Variants of a nanobody against a bacterial DUF2173 domain-containing protein

The target is a bacterial DUF2173 domain-containing protein: MGLIRDLMAQPGVLAAGEYSYRGDRFSYEGNLTREMARMASIMCRATHMGVHMECDILGVFCPGCGLVPSRGWAVRGPRFSVCVMANFFCILENRDGVMNAVLKCMHESLDEVAIDMV

The starting nanobody, numbered sequentially rather than by an antibody scheme, is: QWQLVESGGGLVQAGGSLRLSCTASGFTFSPFKMGWYRQTAGNEREWVAFINDRGDTFYADSVKGRFTISRDNAKNTVYLQMNSLKPEDTAVYYCATQMVSEDGYTEYWGQGTPVTVSS

The predicted pose of the binder on its target:
Amino acid sequence: MGLIRDLMAQPGVLAAGEYSYRGDRFSYEGNLTREMARMASIMCRATHMGVHMECDILGVFCPGCGLVPSRGWAVRGPRFSVCVMANFFCILENRDGVMNAVLKCMHESLDEVAIDMV
Amino acid sequence: QWQLVESGGGLVQAGGSLRLSCTASGFTFSPFKMGWYRQTAGNEREWVAFINDRGDTFYADSVKGRFTISRDNAKNTVYLQMNSLKPEDTAVYYCATQMVSEDGYTEYWGQGTPVTVSS
Repeated sequence: MGLIRDLMAQPGVLAAGEYSYRGDRFSYEGNLTREMARMASIMCRATHMGVHMECDILGVFCPGCGLVPSRGWAVRGPRFSVCVMANFFCILENRDGVMNAVLKCMHESLDEVAIDMV
Repeated sequence: QWQLVESGGGLVQAGGSLRLSCTASGFTFSPFKMGWYRQTAGNEREWVAFINDRGDTFYADSVKGRFTISRDNAKNTVYLQMNSLKPEDTAVYYCATQMVSEDGYTEYWGQGTPVTVSS
């Protein structure tokens, strides 16, 4: 069973999607319009590349600190939040426990994802 | 404007059954993911079940095996079949969905339909 389906099984998840590393394709499920999913894919990909570079730079200053290689990131908004890990994004409610369930689901599914895929 | 309208609630004896319906009105569309929630007085709404656009269904542990969610996209309607009802199932039941669009985050909630399960 795929990660997107597993994420969509979480009660507080509004949508989940996958973007190509080249940025030319995306797919998604959930309560997200196609245009918003396209924009989310573009923005999440761009932000993930920036987070990866920032974490690599921090690794120069802190070898072995446990931050590198980066696994993903999250942004908490006032009404909903976004989690990204590897090339997947998840739109979720800010309700208690939803972020933790999403992170657990993504970590369990993506434990072996290559982190140097830039 | 979207509205969600629940129906089918009422009073029922323990062990009995009820079927709730939730119909979308206004624009006709098929929601991607629909959920049922319930609320007792003084408590937060708790999730009961949801169904996605492919028809996959998911349930809270407290209702698994007793409740069944289904959808009829042609009628813009979601159902909750509640079997083997218990007094602890007494609550106001709501259907709901949420959408993220170019216009932002929006929640749609029905008015609620009360369900009372007597001993």

All structures and binding outcomes here are predictions from modelled interfaces, not measurements.

The first variant makes two mutations in the nanobody's CDR3, Q98H and E102K. Q98 rests on target L14 and hydrogen-bonds through its backbone to target N31, while E102 bonds to target T33 and lies against E35. The predicted outcome is a decline in binding. The variant has no reliable pose, so contacts cannot explain the loss, and the starting design remains the reference for comparison.

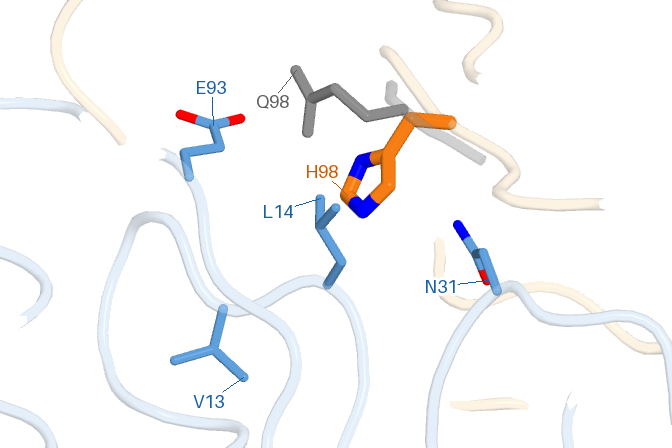
Q98H is shown with the old side chain in gray, the new one in orange, and target V13, L14, N31 and E93 in blue. Only one of the repeated predictions is pictured each time, with dashes for its possible hydrogen bonds; the description keeps to bonds found in a majority of the models.

N52T changes a CDR2 residue that has no stable contact with the target. In the model, it seems highly favorable to binding, and the variant becomes the reference. T52 only grazes target M8, too little to explain so large a gain. The branched threonine may fit the space better or help set the loop's shape.

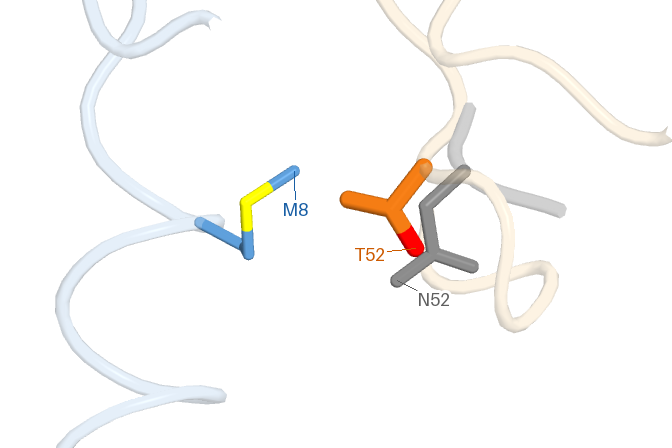
N52T is shown beside target M8.

Also in CDR2, F50L replaces a ring lying across target A9, Q10 and P11, and D53S removes a negative charge near target E29. If both were made, binding would probably be compromised. L50 reaches only P11, S53 brushes E29, and binder V100 loses contact with target F80. The lost aromatic coverage is the likeliest cost, though neither mutation is tested alone.

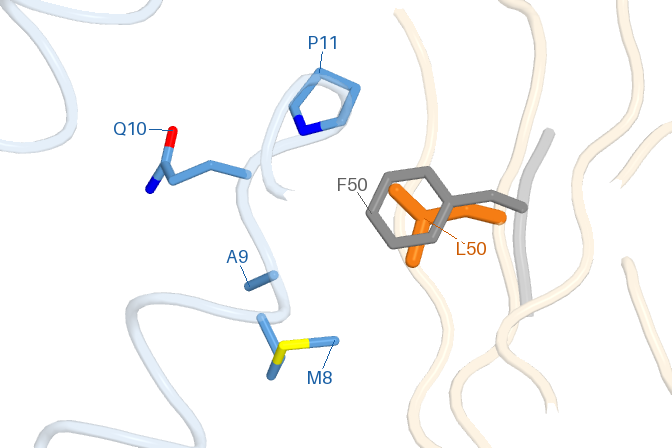
F50L is shown with target M8, A9, Q10 and P11.

The next variant pairs T52M, at the edge of target M8, with V100S in CDR3. V100 sits against target L32 and F80 and makes main-chain hydrogen bonds with N31 and T33. The computed outcome is a large decline in binding, and no dependable pose emerges. Methionine may be too long for its site, or serine too polar for its hydrophobic neighbors.

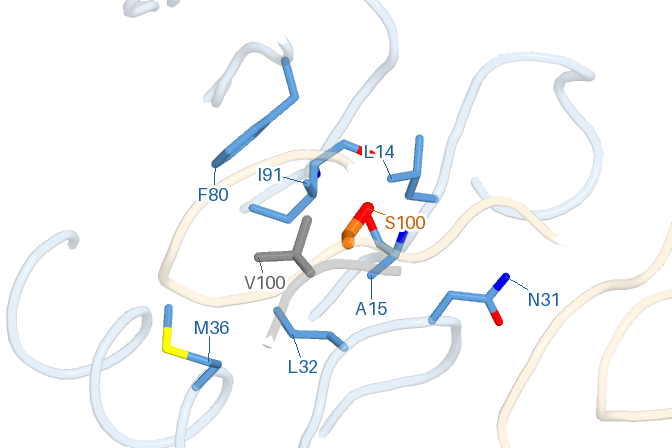
V100S is overlaid on the reference pose, among target L14, L32, M36, F80 and I91.

F58N removes a CDR2 ring that touches target A9, and Q98S shortens the side chain resting on target L14. The pair appears favorable to predicted binding and is carried into the reference. N58 only skims target A9 and P11, S98 keeps just the backbone bond to target N31, and binder T52 now settles against target M8. Smaller side chains may let the nanobody seat more closely.

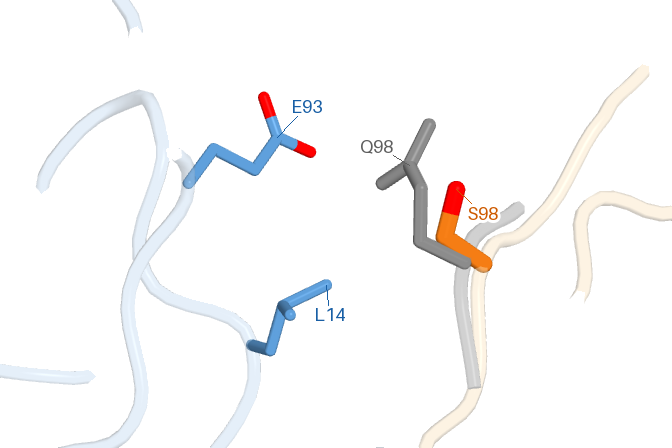
Q98S is shown near target L14 and E93.

D53S, which removes the acid beside target E29, now comes with V100L, which lengthens the side chain on target L32 and F80. With both in place, binding is expected to improve, and this variant becomes the reference. L100 keeps the main-chain bonds and contacts target L14, L32 and M36, while binder Y105 leaves L14 and S53 lightly touches E29. Better hydrophobic filling and relief of charge repulsion could both contribute.

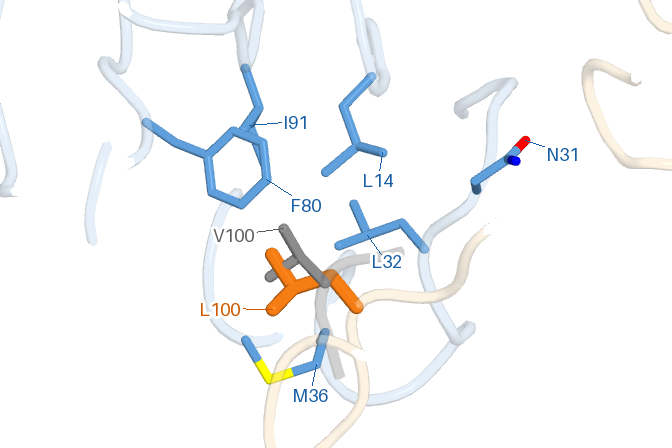
V100L is shown among target L14, N31, L32, M36, F80 and I91.

In CDR1, K33Y replaces a lysine that hydrogen-bonds to the backbone of target M8, Q10 and V13. The result is weaker predicted binding. Y33 lies against target M8, L14 and N31 and retains its own backbone bond to N31, but the side-chain bonds are gone. A ring presumably cannot stand in for an ammonium group surrounded by carbonyl oxygens.

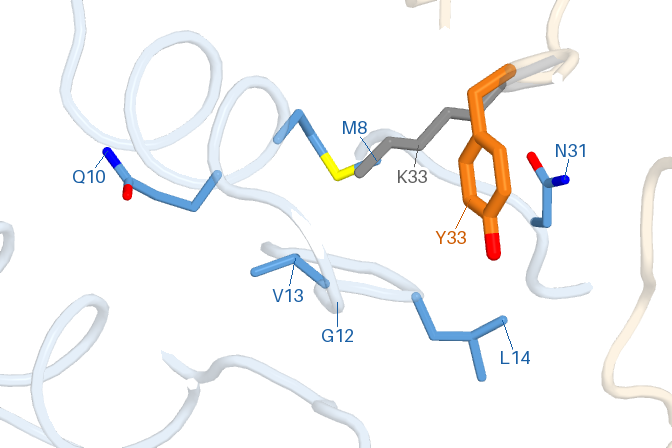
K33Y is shown with target M8, Q10, V13, L14 and N31.

S98W and M99R alter neighbors in CDR3, where S98 offers a backbone bond to target N31 and M99 stretches along target N31, L32 and T33. Together they look unfavorable to modelled binding. W98 keeps the bond without adding contacts, R99 touches only T33, and binder L100 shifts from target L14 to I91 amid other rearrangements. The added bulk may disturb how the loop sits.

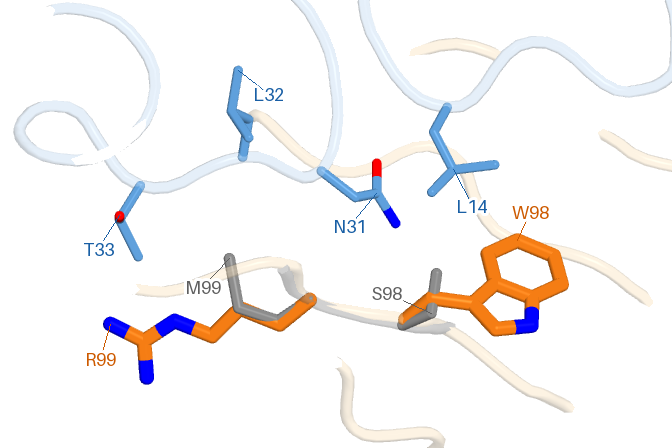
S98W and M99R are shown beside target L14, N31, L32 and T33.

E102Y replaces the glutamate that bonds to target T33 and leans on E35 and M36. If it were made, binding would probably be about the same, so the reference stands. Y102 retains only a glancing contact with M36, which suggests that the glutamate's contacts contribute little overall.

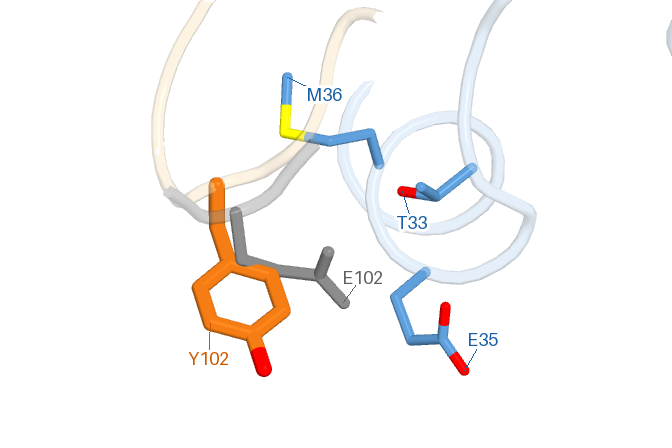
E102Y is shown near target T33, E35 and M36.

Another variant combines R54Y in CDR2 with M99Y. R54 forms a salt bridge with target E29 while lying against the like-charged target R5, and M99 spans target N31 to T33. The predicted effect is a drop in binding. Y54 still touches R5 and E29, Y99 keeps only T33, and binder S53 gains a hydrogen bond to E29. That neutral bond may be a poor substitute for the salt bridge, although M99Y could share the cost.

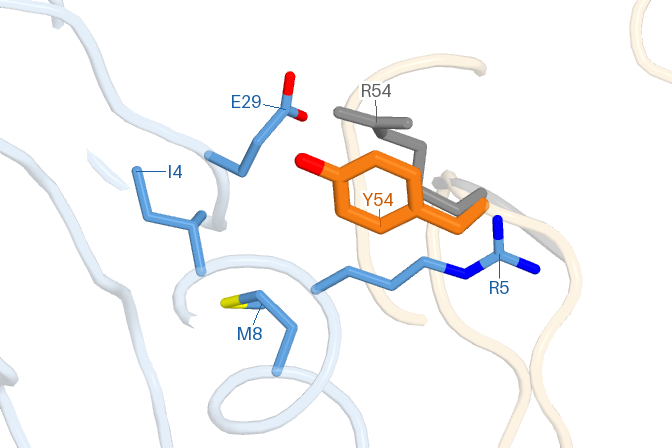
R54Y is shown with target I4, R5, M8 and E29.

F32L changes a CDR1 ring resting on target N31, and S101D changes a CDR3 residue in faint contact with target T33 and M36. The pair seems inconsequential for computed binding and is not kept. L32 still meets N31, and D101 settles on T33 as binder E102 loses its bond there, plausibly an even trade.

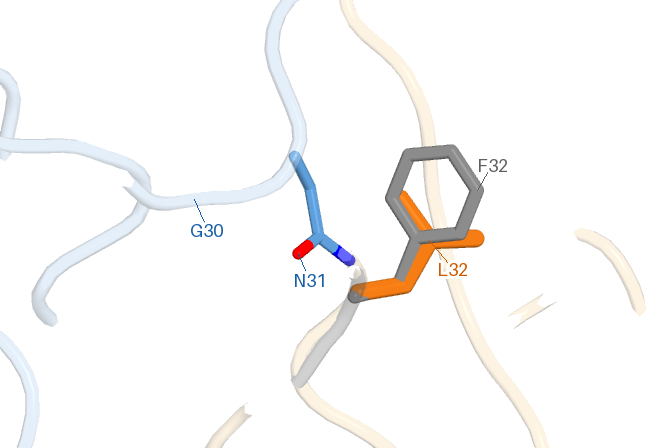
F32L is shown beside target G30 and N31.

S98N and M99Q revisit the serine whose backbone bonds to target N31 and the methionine covering target N31, L32 and T33. Making both would be expected to leave binding essentially untouched, and the reference stays. N98 adds a hydrogen bond to N31, while Q99 contacts only T33. Either the new bond offsets the lost packing, or that packing matters little.

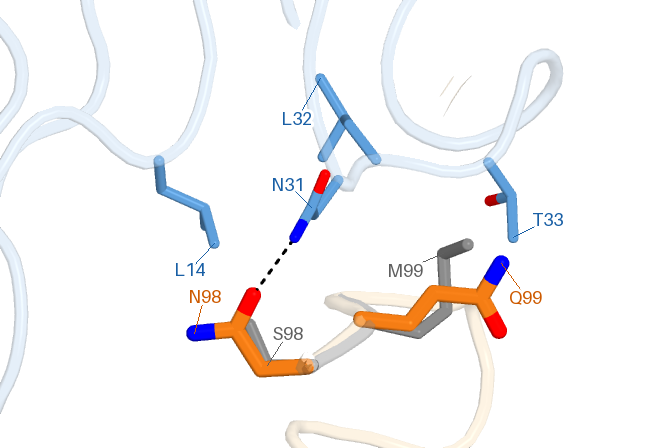
S98N and M99Q are shown with target L14, N31, L32 and T33.

S98V replaces the same serine, alongside L100T at the leucine that contacts target L14, L32 and M36. The modelled outcome is a decline in binding. The backbone bonds survive at both positions, but the T100 side chain reaches only L32, and binder E102 loses M36. Poorer filling of the hydrophobic patch is a likely cause, though V98 may contribute.

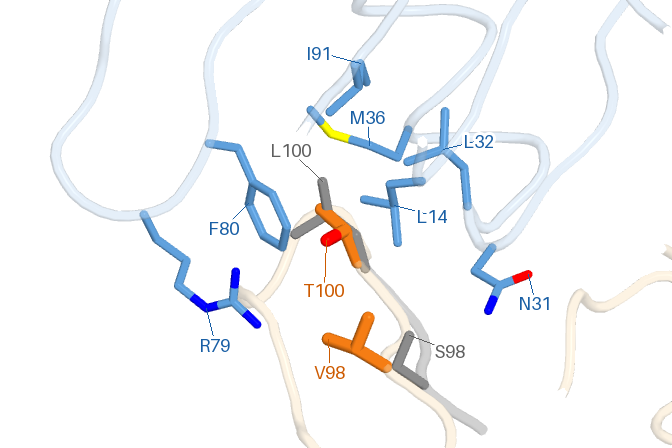
S98V and L100T are shown among target L14, N31, L32, M36, F80 and I91.

T52A trims the threonine resting on target M8, and E107Q neutralizes a CDR3 glutamate that forms a salt bridge with target R79. The combination appears strongly unfavorable to predicted binding. A52 scarcely reaches M8, and Q107 makes no lasting contact. Either loss could matter, and this variant cannot separate them.

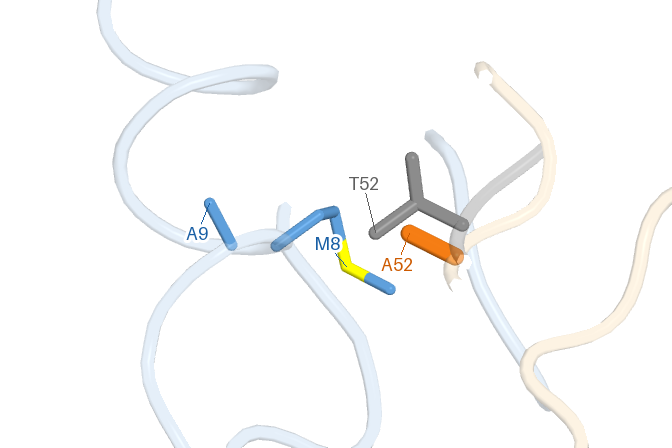
T52A is shown beside target M8 and A9.

S53Y puts a large ring in place of the serine that just brushes target E29. With this mutation, binding would probably suffer. Y53 finds no stable partner on the target. The small change in contacts explains little, but a bulky residue may be awkward in this part of CDR2.

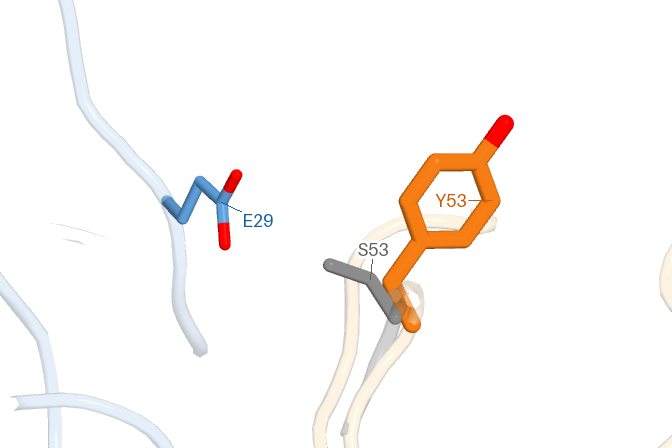
S53Y is shown near target E29.

S98E introduces an acid where serine offers only its backbone bond to target N31. The prediction is no appreciable change in binding, so serine stays. E98 keeps that bond and lies against target L14 and N31, and binder Y105 gains a hydrogen bond to target R79. Repulsion from the nearby target E93 may cancel these gains.

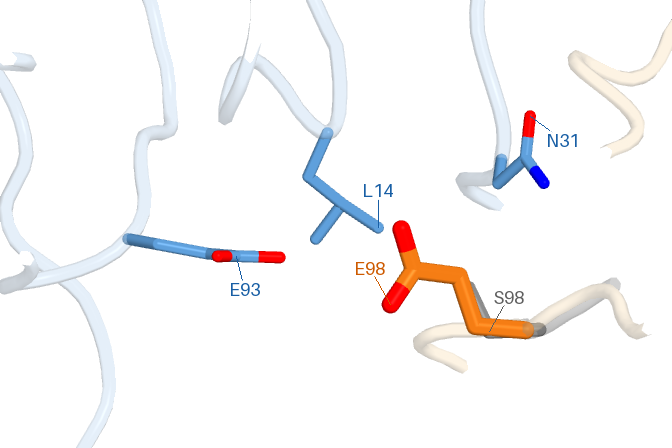
S98E is shown with target L14, N31 and E93.

R54I removes the arginine paired with target E29, and E102D shortens the glutamate on target T33, E35 and M36. In the model, the pair seems detrimental to binding. I54 touches only target R5, D102 hardly reaches M36, and binder S53 again bonds to E29. Since E102Y gives up the same contacts without penalty, the lost salt bridge is the more probable cause.

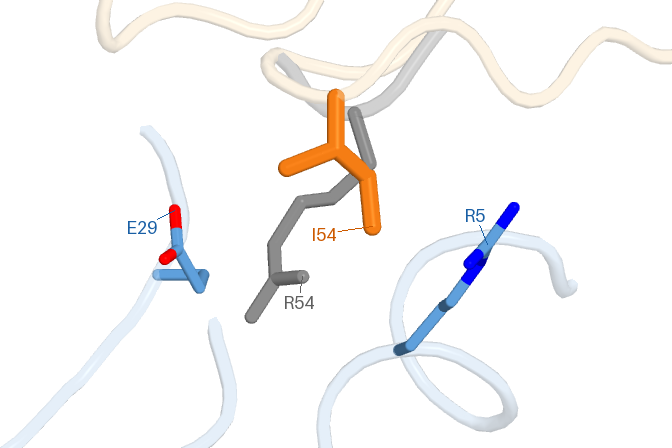
R54I is shown beside target R5 and E29.

The best design is therefore the reference carrying N52T, D53S, F58N, Q98S and V100L. It has a confidently modelled interface and is predicted to bind far better than the start.

Its sequence is: QWQLVESGGGLVQAGGSLRLSCTASGFTFSPFKMGWYRQTAGNEREWVAFITSRGDTNYADSVKGRFTISRDNAKNTVYLQMNSLKPEDTAVYYCATSMLSEDGYTEYWGQGTPVTVSS

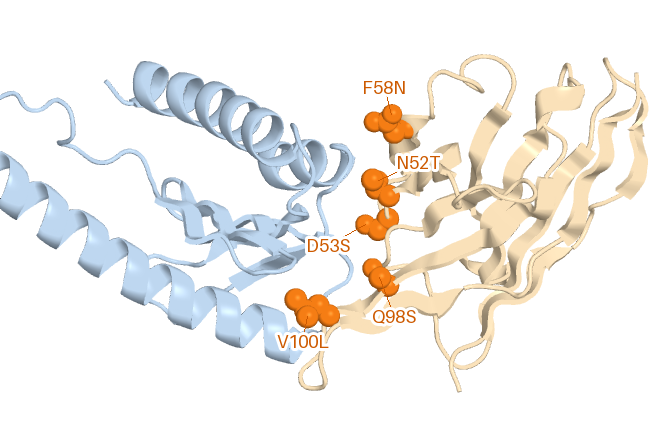
The final complex is shown with the target in pale blue, the nanobody in pale orange, and the side chains that differ from the start as orange spheres.

Against this target, the predictions favor a CDR3 whose backbone pairs with target N31 and T33, with a leucine at binder position 100 reaching the hydrophobic patch of target L14, L32 and M36. Along target M8 to V13, they favor binder K33 for its bonds to the backbone, an aromatic ring at 50, and threonine at 52, the only mutation to give a large gain by itself. Salt bridges from binder R54, D56 and E107 meet target E29, R5 and R79 respectively. D56 is never varied, and the evidence for positions 50, 54, 100 and 107 comes from paired mutations.

Elsewhere on the binder, the predictions favor a small neutral residue at 53 and accept asparagine at 58 and several polar side chains at 98. Positions 32, 99, 101 and 102 each tolerate at least one substitution. The models argue against tyrosine at 33 or 53 and, less certainly, against large rings at 98, small polar residues at 100, replacing T52 with a longer or shorter side chain, and removing the charge at 54 or 107.